Interviewer: The target is an EthD domain-containing protein from Alphaproteobacteria.

Its sequence is: MIKVISMLKRRADITHQHFSDYWYNIHAPLGNRIAPADALSARYVQNHALTMKGGGEAPYDAVAELYFEDMAAMKRWTDWYHSEAGKPLRDDELNFMDVSQRVIVVTDERVMRDNLTERLAALKGASK

The starting minibinder is: DRSRFSTEEAWSRYFGDADPEYFRRMVRGFRKLLAALAKELREAGGDREARAEIRREMRAIRANFRDFIEAYLEKLRSQ

Backbone model:
């Protein structure tokens, strides 16, 4: 399993909130519809930076996570994304992000502990 | 597991101050998204299940687009 992690920065002329709204409501749904089904990642996760008390502006506005079964699956995505067919998605990035600041890391995910689902279920039951 | 587009609280947080350029950008985005789905609908031909799925998504996007516009207009009235 391959995870592609991307750090994204907003355009200088918009707020973090405007970046988050466009990415979540417009850009990601657009990509999900125009990309071929066999090029899409198996899982796509958006992480929106939180405003922390006493902190300055975060170095990035978001972290995107794309999950692929293997390198061949990742290659189908990157080949489409860089092709002429992917141009509408690349162009749409200019509506909300500074593409010059994007950082991409291709990773091998290694889970060292996973109690999240159980602990969220316990929290939900306790609030009743 | 609610629609990510339907909560009034989410839109209130995202609008902050009324911003006409942000509004125009979001409107263009919604229109582009609907155009992409309209293209898919034309290309689905006689595939009834694919067409039904595309139509459901277009309805959801149009509802979210309406909610976005109403949230923006409400922000204008409150300023």

Designer: All structures here are computer models, and the effects on binding are predicted from them, not measured.

Interviewer: What do R4E, in the binder's opening loop, and F30Y, in helix 2, do?

Designer: Predicted affinity is essentially unchanged, so the starting design remains the parent, the best so far and the base for new mutants. Glu4 gives up arginine's contact with target Tyr24, while Tyr30 rests on target Ile26 as phenylalanine does. Binder Arg25 trades some contacts for a salt bridge to target Asp13, which may compensate.

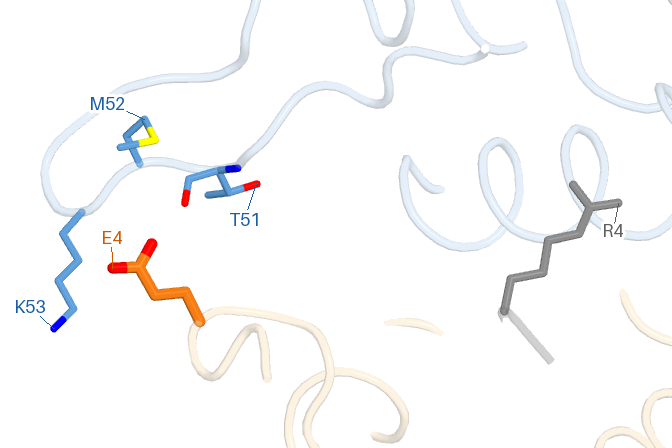
R4E near target Thr51, Met52 and Lys53, with the parent overlaid on the new pose, the old side chain gray, the new orange and the target's residues blue. Dashes in these pictures mark polar contacts in a single prediction; the text follows the consensus of the predictions, so the two can differ.

Interviewer: What about R4Y, F5D and Y22K?

Designer: Predicted affinity is lower. In the parent, these positions touch target Tyr24, Asn25, His18 and Asp21. The mutant has no reliable pose, so I can only suggest that replacing two rings with charged groups costs packing.

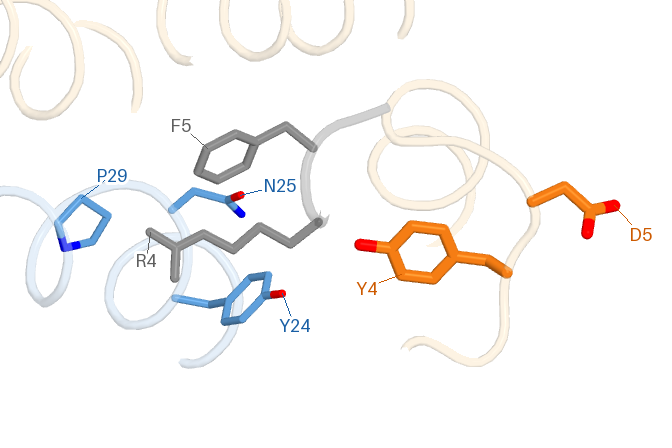
R4Y and F5D, overlaid on the parent's pose, near target Tyr24, Asn25 and Pro29.

Interviewer: And D1M with Y14R in helix 1 and Y22F in helix 2?

Designer: This mutant has much higher predicted affinity and becomes the parent. Where Tyr14 lies against target Gln17 and Asp21, Arg14 forms a salt bridge with that aspartate. Phe22 stays on target His18 but lacks the hydroxyl that bonds to Asp21, and Met1 makes no steady contact. The new charge pair plausibly helps, though it isn't tested alone.

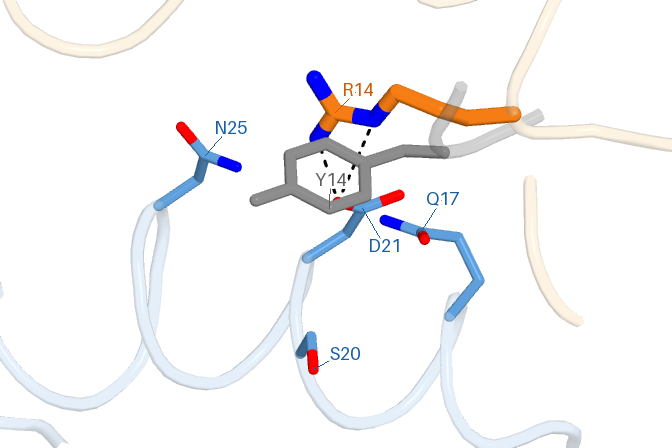
Y14R beside target Gln17, Ser20, Asp21 and Asn25.

Interviewer: How do R4S, F22N and F30W fare?

Designer: They give far lower predicted affinity. Asn22 still meets target His18, Trp30 reaches target Asn25 as well as Ile26, and Ser4 loses a marginal contact. Binder Glu40 and Glu53 lose interactions with target Arg33, so the bulkier tryptophan may be shifting the helices.

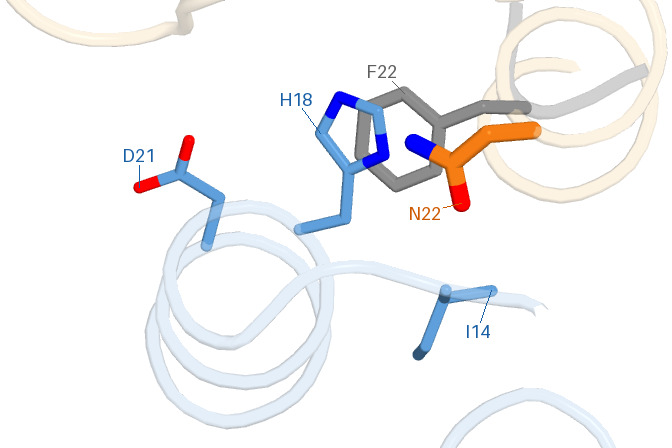
F22N beside target Ile14, His18 and Asp21.

Interviewer: What happens with F5Y, R25H and G29F?

Designer: Predicted affinity is much lower, and the binder's placement is uncertain. The parent's Arg25 lies along target Tyr22 and Asn95, and its Gly29 grazes target Tyr22 and Ile26. A ring may not fit where glycine lets helix 2 approach closely.

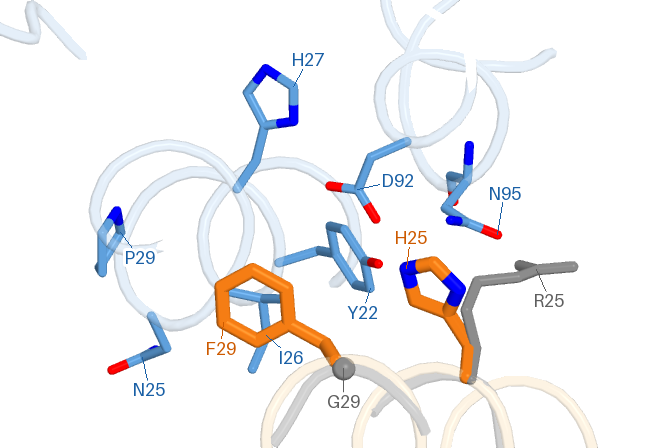
R25H and G29F, overlaid on the parent's pose, near target Tyr22, Ile26 and Asn95.

Interviewer: And K32N, L33V and E53L?

Designer: The result is far lower predicted affinity, without a dependable pose. The mutations remove the charges behind two salt bridges, Lys32 to target Asp92 and Glu53 to target Arg33. Valine may also be too short to cover target Pro29 and Leu30 as binder Leu33 does.

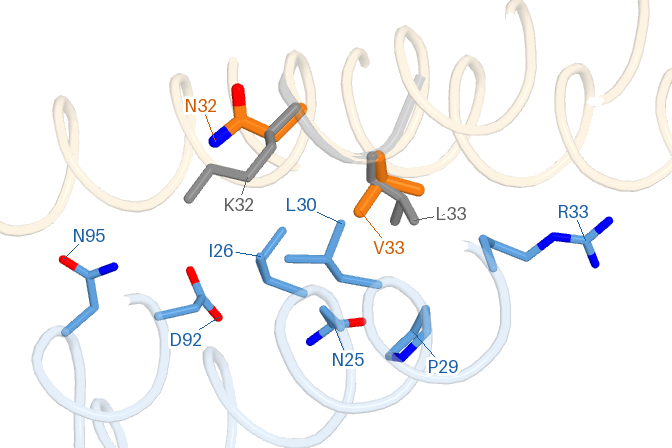
L33V and K32N, overlaid on the parent's pose, near target Pro29, Leu30 and Asp92.

Interviewer: What comes of F5M, W11L and G29A?

Designer: Again, predicted affinity is much lower. The parent's Trp11, in helix 1, spans target Asp21 and Asn25, which leucine may be too small to do. Even a methyl could crowd binder position 29, but the pose is too uncertain to tell.

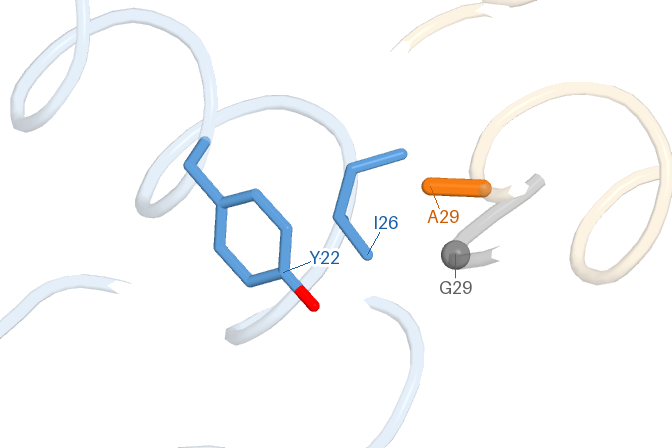
G29A beside target Tyr22 and Ile26.

Interviewer: How about R14L with L33M?

Designer: That pair leaves predicted affinity far lower, with no trustworthy pose. Leu14 cannot form the salt bridge to target Asp21, and flexible methionine may fit target Pro29 and Leu30 less snugly than leucine.

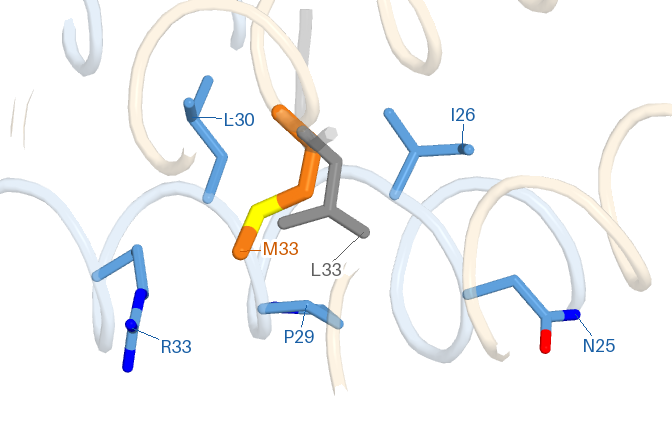
L33M beside target Ile26, Pro29, Leu30 and Arg33.

Interviewer: And R4H, F5Y and L33A?

Designer: Predicted affinity is much lower, and the new contacts are unresolved. The parent's Arg4 and Phe5 only brush the target, so I suspect that alanine leaves the nonpolar patch at target Pro29 and Leu30 uncovered.

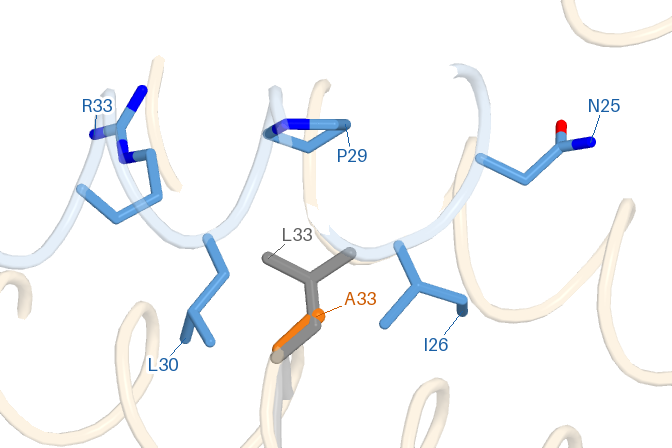
L33A, overlaid on the parent's pose, near target Pro29 and Leu30.

Interviewer: What if S3E accompanies R14Y and F22Y, restoring both tyrosines?

Designer: Then predicted affinity is far lower. Tyr14 returns to target Gln17 and binder Tyr22 regains its hydrogen bond to target Asp21, but the salt bridge is gone. Glu3 has no steady partner. This suggests the aspartate prefers a positive charge to a neutral hydroxyl.

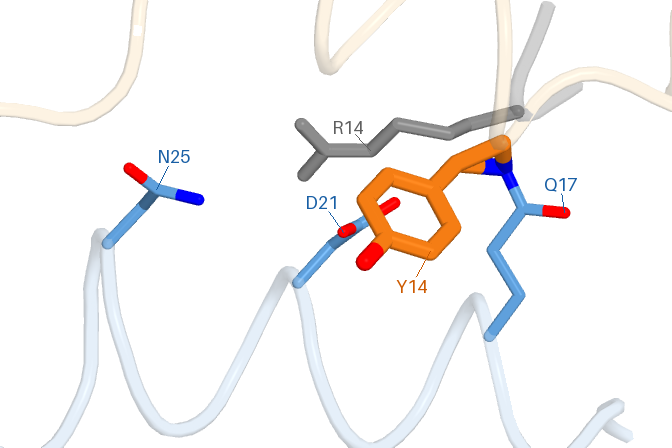
R14Y beside target Gln17, Asp21 and Asn25.

Interviewer: What do S6Y, in the opening loop, and E40S, in helix 2, do?

Designer: Predicted affinity is higher, making this the new parent. Unlike serine, Tyr6 reaches the target, hydrogen-bonding to its Asp21 and leaning on its Asn25. Ser40 gives up the salt bridge to target Arg33, but binder Glu57 in helix 3 forms one instead, and binder Arg14 adds packing against target Asp21. Either mutation could contribute.

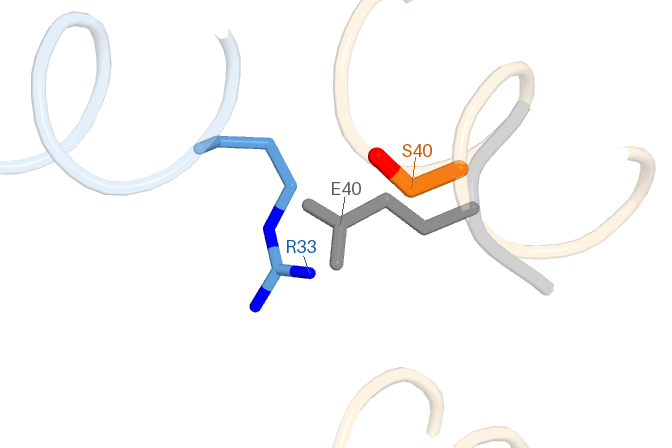
E40S beside target Arg33.

Interviewer: How do R2E, S40E and E57D compare with that?

Designer: Their predicted affinity is much lower. Both Glu40 and Asp57 form salt bridges with target Arg33, and binder position 2 has no steady contact before or after. The contacts don't explain the drop.

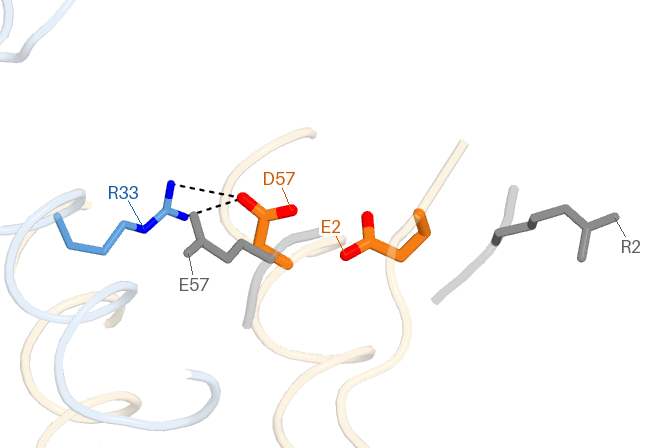
E57D and R2E, with target Arg33.

Interviewer: And F22D, L37A and E57L?

Designer: Predicted affinity comes out far lower, with no settled pose. Asp22 removes the ring against target His18 and could repel target Asp21. The other mutations take away the Leu37 side chain and Glu57 charge that engage target Arg33.

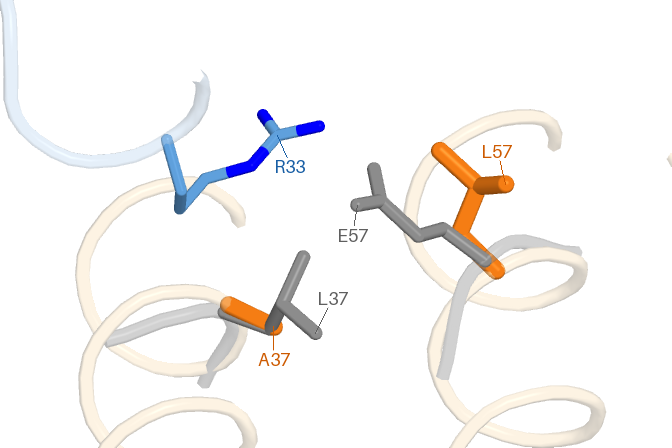
E57L and L37A, overlaid on the parent's pose, near target Arg33.

Interviewer: What about R25K, A36K and E57V?

Designer: Here too predicted affinity is much lower, and the pose is doubtful. Lys25 lacks arginine's flat tip, which may matter against target Tyr22 and Asn95. Lys36 would bring positive charge near target Arg33 just as Val57 removes its acidic partner.

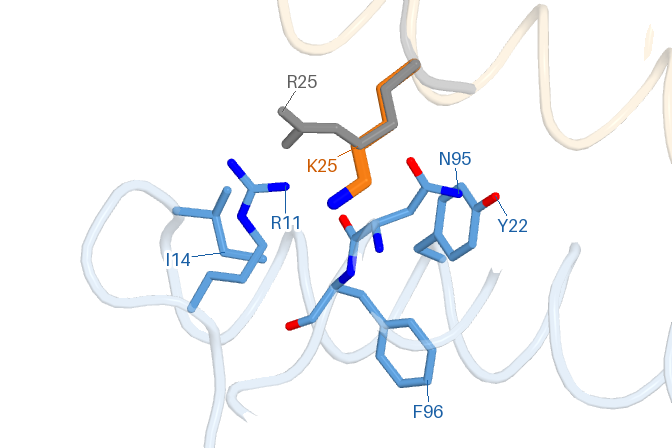
R25K, overlaid on the parent's pose, near target Arg11, Tyr22 and Asn95.

Interviewer: What do R2E and S40E do without E57D?

Designer: Predicted affinity is still far lower, so the drop doesn't require E57D. Glu40 again pairs with target Arg33, Glu2 finds no steady partner, and binder Phe5 loses its packing on target Asn25. A disturbed loop or the more negative overall charge might be responsible.

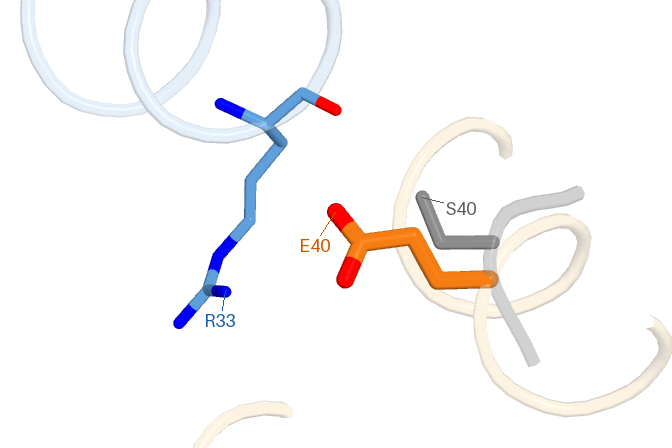
S40E beside target Arg33.

Interviewer: And Y6S, R14Y and F22Y together?

Designer: These reversions make predicted affinity much lower. Neither Ser6 nor Tyr14 holds a steady contact, and binder Arg25 slips off target Asn95. Binder Tyr22 hydrogen-bonds to target Asp21, apparently a poor substitute for Tyr6 and Arg14.

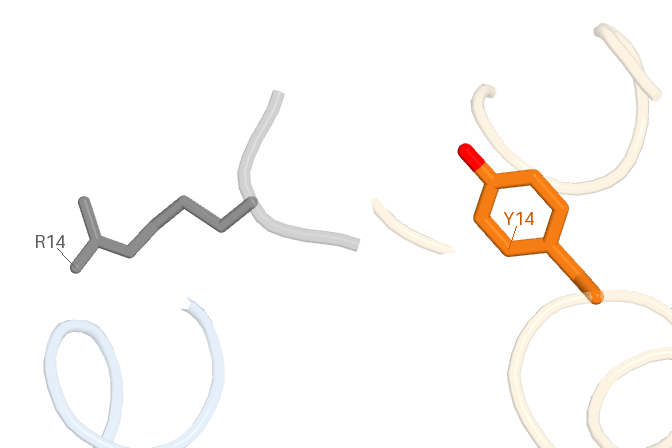
R14Y, with the parent overlaid on the new pose and no target residue close enough to draw.

Interviewer: What happens with F22H plus D67N and E70R in helix 3?

Designer: Predicted affinity is higher, and all three are kept. His22 stays against target His18, while binder Arg25 gains a hydrogen bond to the backbone of target Asn95. Binder positions 67 and 70 make no steady contact before or after, though reducing negative charge might help at a distance. The contributions can't be separated.

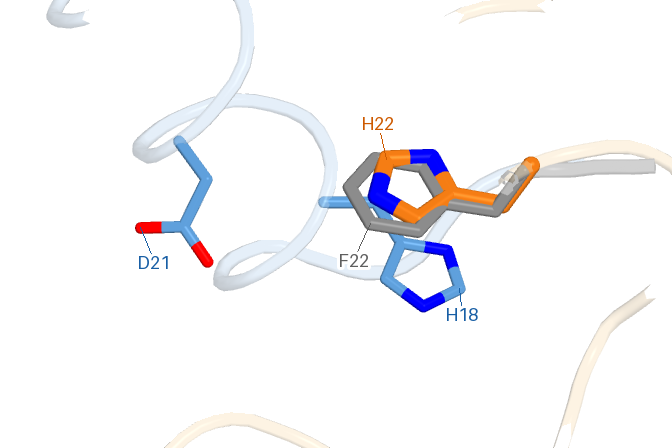
F22H beside target His18 and Asp21.

Interviewer: Which design is best overall?

Designer: That one, with a confidently modelled interface and much higher predicted affinity than the start. Relative to the start, it carries D1M, S6Y, Y14R, Y22H, E40S, D67N and E70R.

Its sequence is: MRSRFYTEEAWSRRFGDADPEHFRRMVRGFRKLLAALAKSLREAGGDREARAEIRREMRAIRANFRNFIRAYLEKLRSQ

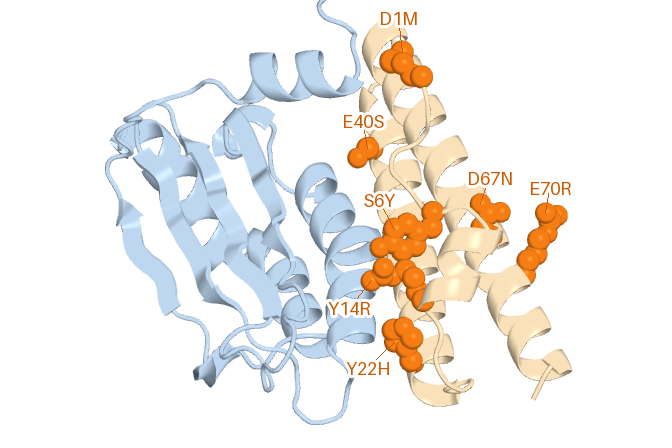
The final complex, with the target pale blue, the binder pale orange and side chains that differ from the start as orange spheres.

Interviewer: So what does this target want from a binder?

Designer: The predictions favor surrounding target Asp21 with a positive charge and aromatic side chains, here Arg14, Tyr6 and Trp11. Those rings and binder Phe5 also cover target Asn25. Against target His18, the favored designs have histidine or phenylalanine at binder position 22.

Along helix 2, they keep nonpolar Met26, Phe30 and Leu33 over target Ile26, Pro29 and Leu30, with glycine at binder position 29. Charged residues flank that patch: Arg25 meets target Asn95, Lys32 pairs with target Asp92, and Glu57 joins Leu37 at target Arg33.

The predictions disfavor mutants that replace the binder's Arg14 or Leu33, enlarge its Gly29, or add glutamates at its positions 2 and 40, even though that adds a salt bridge. Because the mutations come in groups, each single-position preference remains an inference.